Client: How does one helical binder satisfy a surface that is greasy in one stretch and crowded with lysines in another, with acids scattered between them? Grease wants grease, lysines want acids, and the acids repel the very groups the lysines attract. The target is chorismate mutase from Lachnospiraceae, an enzyme on the route to phenylalanine and tyrosine.

Target sequence: MNELENLRCRIDAIDKELIAVFEKRMATVHDIAKYKIANNLPILNQGREEAIISKVSESIKNKEYTDSAIDFIKDIMKISKKYQEKLILEQK

Starting binder sequence: QSPERALERLKRLFEEIMSSLFAEAKSTTKELQLAELRLSSLQDDVEEAREAGEITEEQAAELEERINEAIEAVEEALEEAAEAEERRRRRRHR

Consultant: Everything I say about structure and binding is a computer prediction, scored at the modelled interface, not a measurement. In the starting model, the binder's second helix does most of the work. Its L34 and L37 meet the target's greasy side chains, its E47 and E48 pair with the target's K74 and K78, and its R38 pairs with the target's E85. The third helix adds I71 and L78 against the target's loop at P42 and L44.

Client: Take the first candidate, R38→Q on helix 2. R38 lies against the target's E85 and forms a salt bridge with it. Should I expect the substitution to leave predicted binding intact, or change it?

Consultant: Change it, for the worse; the starting design remains the current lead. The model no longer settles on a dependable position for the binder, so Q38 has no contacts to read. The likely reason is charge: glutamine is neutral and cannot form a salt bridge with E85.

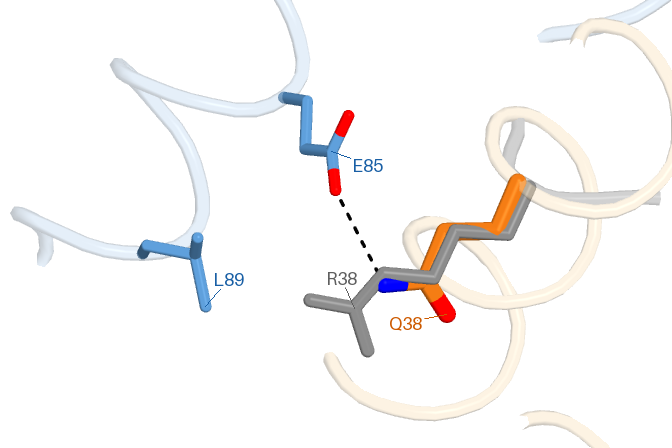
R38→Q in close-up, old side chain gray, new one orange, with the target's E85 and L89 in blue. Here and below, any dashes link polar atoms that lie close in one sampled model; only those that persist from model to model count as bonds in the text.

Client: Next, L37→W with S40→Q, both on helix 2. L37 sits among the target's I43, K81, Q84 and E85, while S40 hydrogen-bonds to K81. Does the pair weaken predicted binding?

Consultant: Yes, and by a wide margin, so the lead stands. Again there is no dependable pose. Both side chains grow considerably, and crowding is a fair guess, but the pair cannot say which one does the damage.

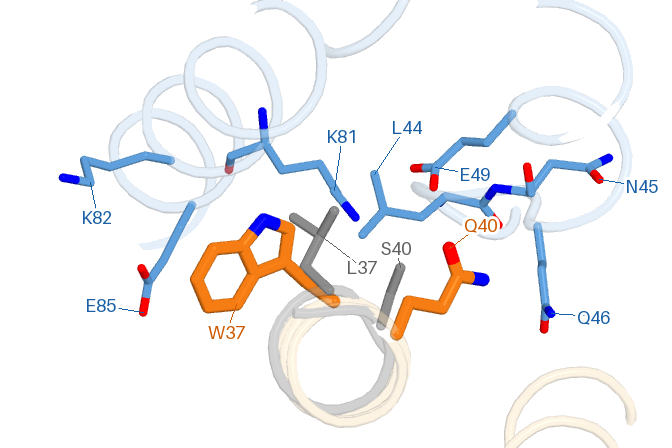
L37→W and S40→Q, with the target's L44, N45, Q46, E49, K81, K82 and E85.

Client: Now S40→Q with E85→Y. S40 has its hydrogen bond to the target's K81; the binder's own E85, on helix 3, only comes near the target's N40. Which describes this candidate better in the predictions: a stronger binder than the current lead, or a weaker one?

Consultant: A weaker one, and the lead is unchanged. The placement is unreliable here too, so the contacts offer no explanation. Q40 has now appeared in two losing candidates, but never alone.

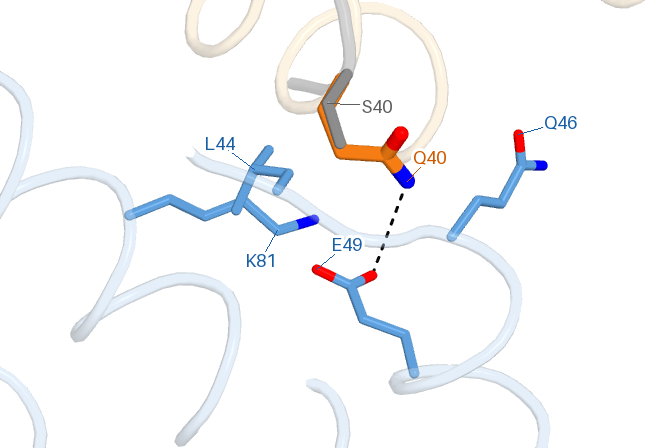
S40→Q, with the target's L44, Q46, E49 and K81.

Client: On helix 3, L78→F. L78 rests on the target's P42. How does this variant compare with the current lead in predicted affinity?

Consultant: It outperforms it and becomes the current lead. F78 reaches L41 as well as P42. A few helix 2 contacts drop out, including S40 against K81, yet the balance is favorable. I infer that the larger aromatic ring covers more of this greasy loop.

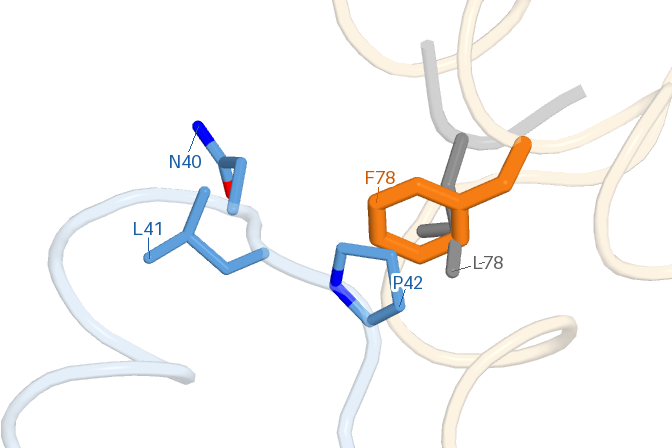
L78→F, with the target's N40, L41 and P42.

Client: Staying there, F78→Y with E75→N. F78 covers the target's L41 and P42; E75, also on helix 3, only skirts L44. Does the pair improve predicted binding?

Consultant: No, it is roughly neutral, and F78 stays in the lead. Y78 keeps both loop contacts, and N75 merely comes close to Q46. The binder's I71 loses L44, while E36 and L37 each gain a contact. Keeping an aromatic ring over the loop probably explains why so little changes.

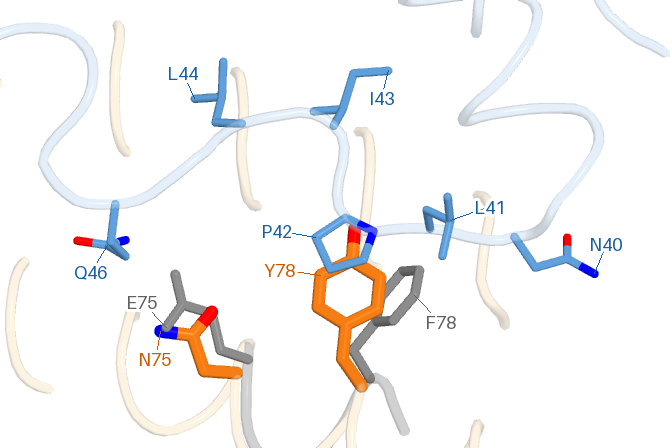
F78→Y and E75→N, with the target's N40, L41, P42, I43, L44 and Q46.

Client: Then Q33→L with E48→G, both on helix 2. Q33 hydrogen-bonds to the backbone of the target's L41 and lies against I43. E48 has a salt bridge to K78, though it also sits near the like-charged D75. Which direction does predicted affinity move?

Consultant: Downward, so neither is kept. L33 touches P42 and I43 but loses the hydrogen bond, and G48 has no lasting contact. Each substitution removes a polar partner, which plausibly costs more than the added grease returns. Their shares cannot be separated.

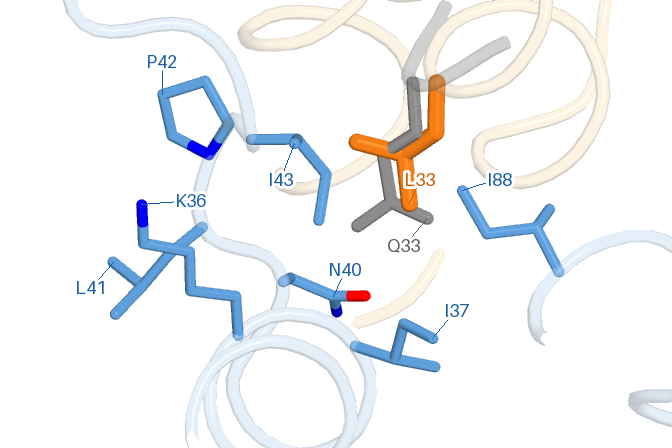
Q33→L, with the target's K36, I37, N40, L41, P42, I43 and I88.

Client: E47→D with E85→T. E47, on helix 2, makes a salt bridge to the target's K74; the binder's E85 only approaches N40. Should I expect predicted binding to stay intact, or change?

Consultant: It stays intact, and the lead is kept as it was. Yet D47 loses the K74 salt bridge, and T85 has no steady contact either. Perhaps that salt bridge, at least in this setting, contributes little.

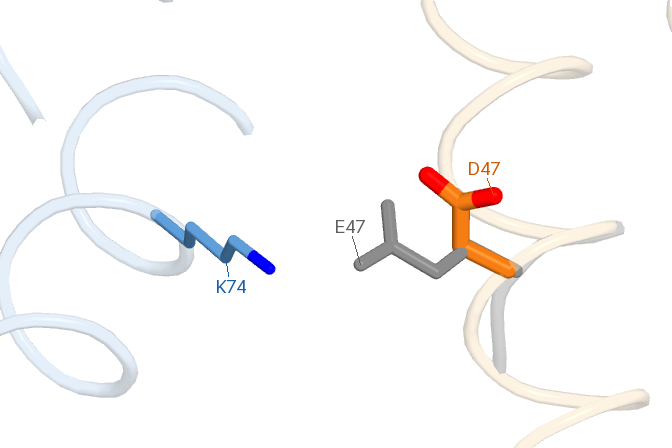
E47→D, with the target's K74.

Client: S41→N alone, on helix 2. S41 just grazes the target's K81. Does it weaken predicted binding?

Consultant: Yes, it does, and S41 stays. N41 comes near K78, K81, K82 and E85 without a firm hold on any of them. Meanwhile L37 loses I88 and R38 loses some of its contact with E85. The bulkier side chain may disturb its neighbors without earning anything itself.

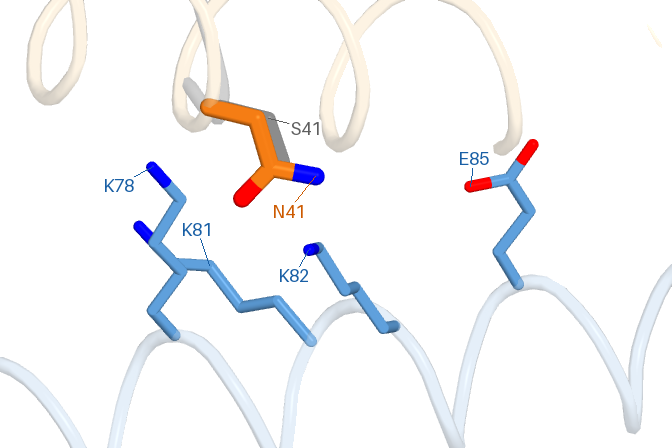
S41→N, with the target's K78, K81, K82 and E85.

Client: Q33→N with D44→M, on helix 2. Q33 bonds to the backbone of the target's L41 and touches I43. D44 has a salt bridge to K81 and lies against K78, but it sits close to E49, another acid. Is the predicted result a stronger binder than the current lead, or a weaker one?

Consultant: A stronger one, and both substitutions carry forward. N33 hydrogen-bonds to the backbone of L41 and I43, while M44 lies along K74 and K78. One reading is that methionine ends the repulsion with E49 and still uses the carbon chains of the lysines. The two arrive together, so credit stays shared.

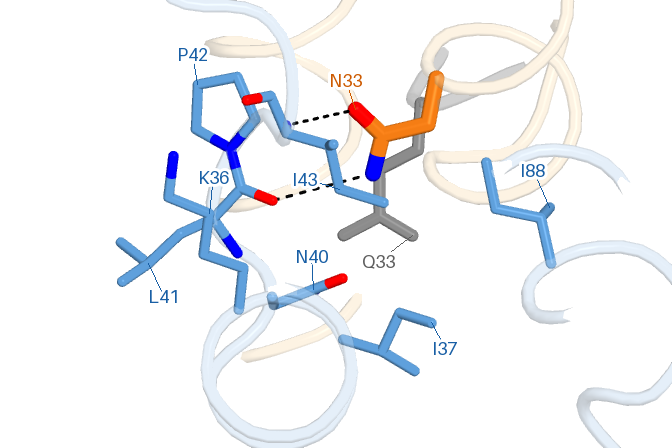
Q33→N, with the target's K36, I37, N40, L41, P42, I43 and I88.

Client: Four at once: E36→M and E51→K on helix 2, N68→Q and R91→H on helix 3. E36 lies against the target's L44, and E51 sits near the like-charged D71. N68 and R91 touch nothing steadily. How does this candidate compare with the current lead in predicted affinity?

Consultant: It comes out ahead, and all four enter the lead. M36 covers P42 and L44, and Q68 hydrogen-bonds to Q46. K51 leaves D71's repulsion but now sits near K74, a like charge again; H91 touches nothing. Swapping a charge for grease beside P42 and L44 makes chemical sense, though no single substitution can be credited.

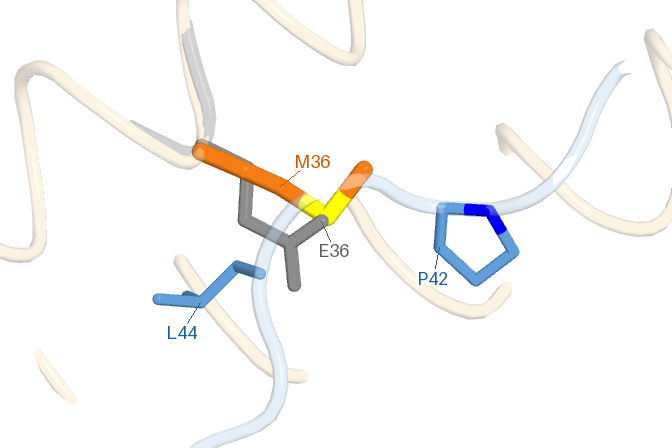
E36→M, with the target's P42 and L44.

Client: S41→N again, alone, on this new background. S41 comes close to the target's K78, K81 and E85 without a firm contact. Does it improve predicted binding now?

Consultant: No, it is roughly neutral, so S41 remains in the lead. N41 does far more than before: it hydrogen-bonds to K81 and to the backbone of K78, and lies against both. Those contacts fit an amide's polarity, but they do not explain why the prediction fails to rise.

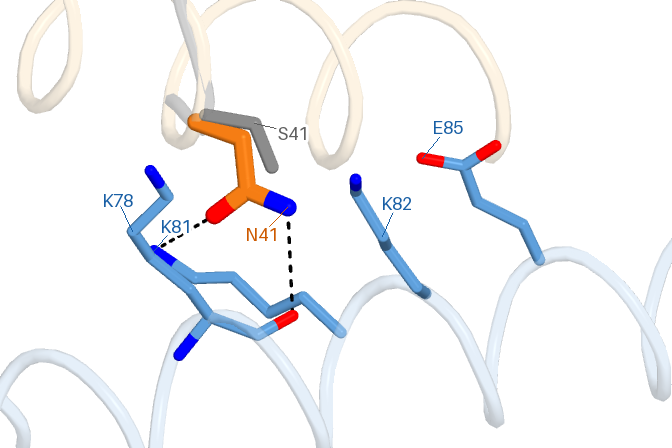
S41→N on the newer lead, with the target's K78, K81, K82 and E85.

Client: R38→H with the binder's E85→V. R38 holds its salt bridge to the target's E85, and the binder's E85 hydrogen-bonds to N40. Which direction does predicted affinity move?

Consultant: Downward; the lead keeps both original residues. H38 still hydrogen-bonds to the target's E85 and lies against it, but V85 is left only near N40, and T29 loses N40 too. Valine cannot hydrogen-bond through its side chain, and histidine is a less dependable positive charge than arginine. Either could contribute.

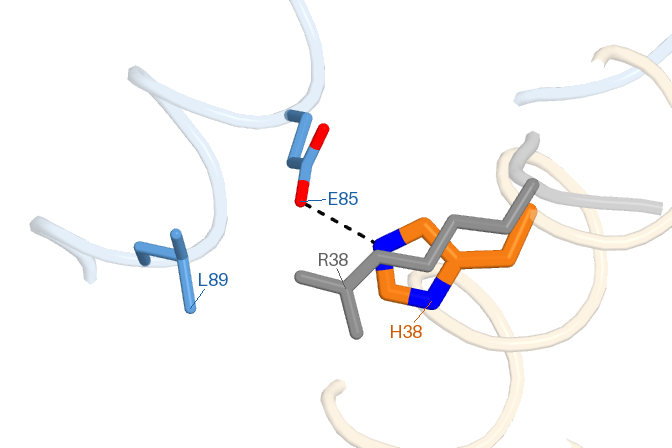
R38→H, with the target's E85 and L89.

Client: Three on helix 2: N33→L, R38→K and M44→N. N33 hydrogen-bonds to the backbone of the target's I43, R38 pairs with E85, and M44 lies along K74 and K78. Should I expect predicted binding to hold, or change?

Consultant: It changes, much for the worse, and the lead stands. No dependable pose emerges, so there are no new contacts to weigh. Lysine preserves the charge at 38, so suspicion falls more readily on the polarity swaps at 33 and 44, but that is only a guess.

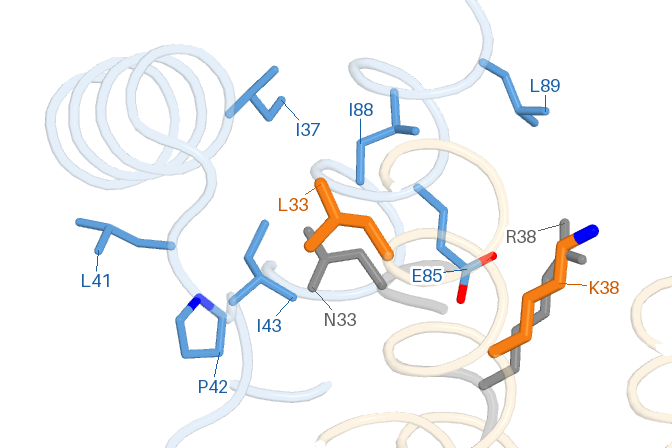
N33→L and R38→K, with the target's I37, L41, P42, I43, E85, I88 and L89.

Client: S41→N once more, now with E47→D on helix 2 and V74→A on helix 3. S41 skims the target's K78, K81 and E85; E47 and V74 have no steady contact. Does this weaken predicted binding?

Consultant: No, it strengthens it, and the trio becomes the current lead. N41 hydrogen-bonds to K81 and to the backbone of K78, D47 forms a salt bridge with K74, and A74 touches nothing. Opposite charges make the D47 pairing sensible. Since N41 alone was neutral on this same background, the gain seems to need one or both partners.

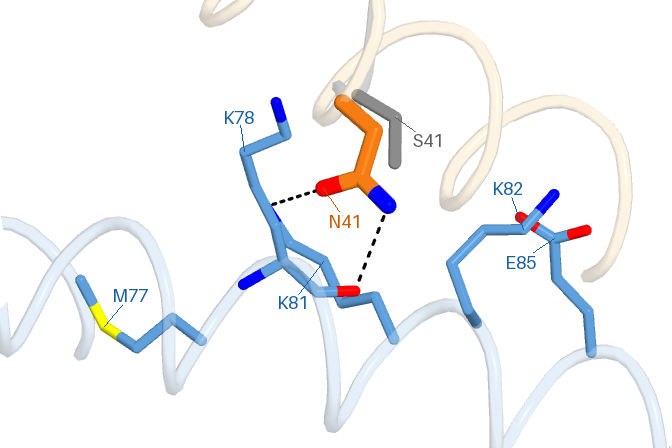
S41→N, with the target's M77, K78, K81, K82 and E85.

Client: L37→E, F78→S and the binder's E85→S. L37 touches the target's I43, L44, K81, Q84 and E85. F78 covers N40, L41 and P42, and the binder's E85 hydrogen-bonds to N40. By prediction, is this a stronger binder than the current lead, or a weaker one?

Consultant: A far weaker one, so nothing changes in the lead. The model finds no reliable placement. Two greasy anchors turn polar at once, and E37 would bring a negative charge near the target's E85, which likely hurts. The separate costs remain unknown.

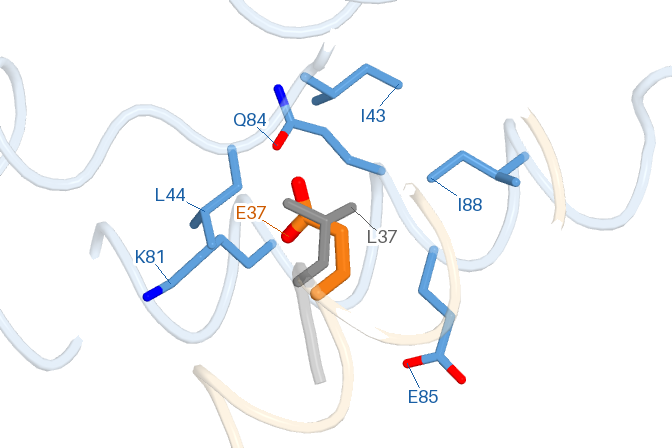
L37→E, with the target's I43, L44, K81, Q84, E85 and I88.

Client: M44→W on helix 2, with E75→I and F78→H on helix 3. M44 lies along the target's K74 and K78, E75 only nears Q46, and F78 covers N40, L41 and P42. How does the variant compare with the current lead in predicted affinity?

Consultant: It matches it closely, and the lead is retained. W44 spreads over E49, K74, M77, K78 and K81, while H78 keeps L41 and P42 but loses N40. I75 has no steady contact. Elsewhere, N33 loses a backbone hydrogen bond and R38 some contact with E85, so gains and losses may simply cancel.

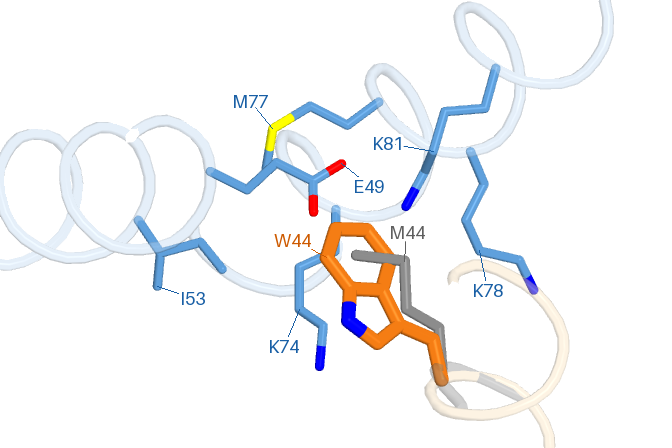
M44→W, with the target's E49, I53, K74, M77, K78 and K81.

Client: Last, N41→D alone. N41 hydrogen-bonds to the target's K81 and to the backbone of K78, and lies against both. Does the substitution improve predicted binding?

Consultant: No, it makes it worse, so N41 stays. D41 forms salt bridges with K78 and K82 but loses both hydrogen bonds. R38 also loses contact with E85, and D47 loses its salt bridge to K74. The new charge pairs apparently do not repay what the amide and its neighbors were providing.

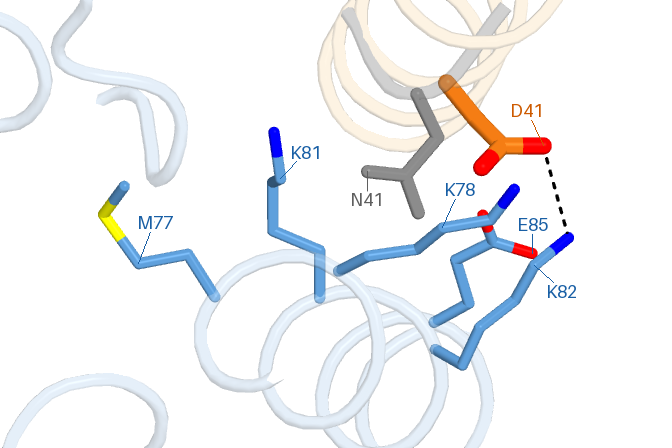
N41→D, with the target's M77, K78, K81, K82 and E85.

Client: Which design finishes as the overall best?

Consultant: The one carrying N41, D47 and A74 on top of the earlier gains. It is predicted to bind far better than the starting design.

Final binder sequence: QSPERALERLKRLFEEIMSSLFAEAKSTTKELNLAMLRLSNLQMDVDEARKAGEITEEQAAELEERIQEAIEAAEEAFEEAAEAEERRRRHRHR

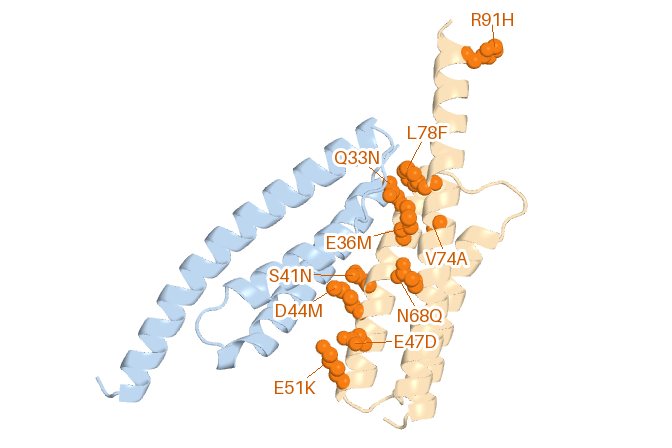
The whole final complex, target pale blue and binder pale orange, with side chains that differ from the start as orange spheres.

Client: What, then, does this target want from a binder?

Consultant: The predictions favor a second helix that alternates grease with well-placed polarity. Position 37 should stay leucine, since candidates with tryptophan or glutamate there collapse, though never alone. Position 38 wants arginine for the target's E85: glutamine alone is worse, and histidine and lysine appear only in losing combinations. Position 33 suits a side-chain amide that reaches the loop backbone; leucine fails twice, in company. Small S40 is safer than glutamine, on similarly shared evidence.

Against the lysines, acids at 47 and 48 are reasonable, but more negative charge is not automatically better, as D41 shows. Asparagine at 41 depends on its surroundings: worse, then neutral, then part of a gain. At 44, methionine or tryptophan is tolerated along the lysine chains, while methionine at 36 suits P42 and L44.

On the third helix, position 78 wants an aromatic ring over L41 and P42. Phenylalanine improves on leucine by itself, tyrosine and histidine hold level in combinations, and serine appears only in a collapse. Avoid stripping grease from 37 and 78, or the positive charge from 38.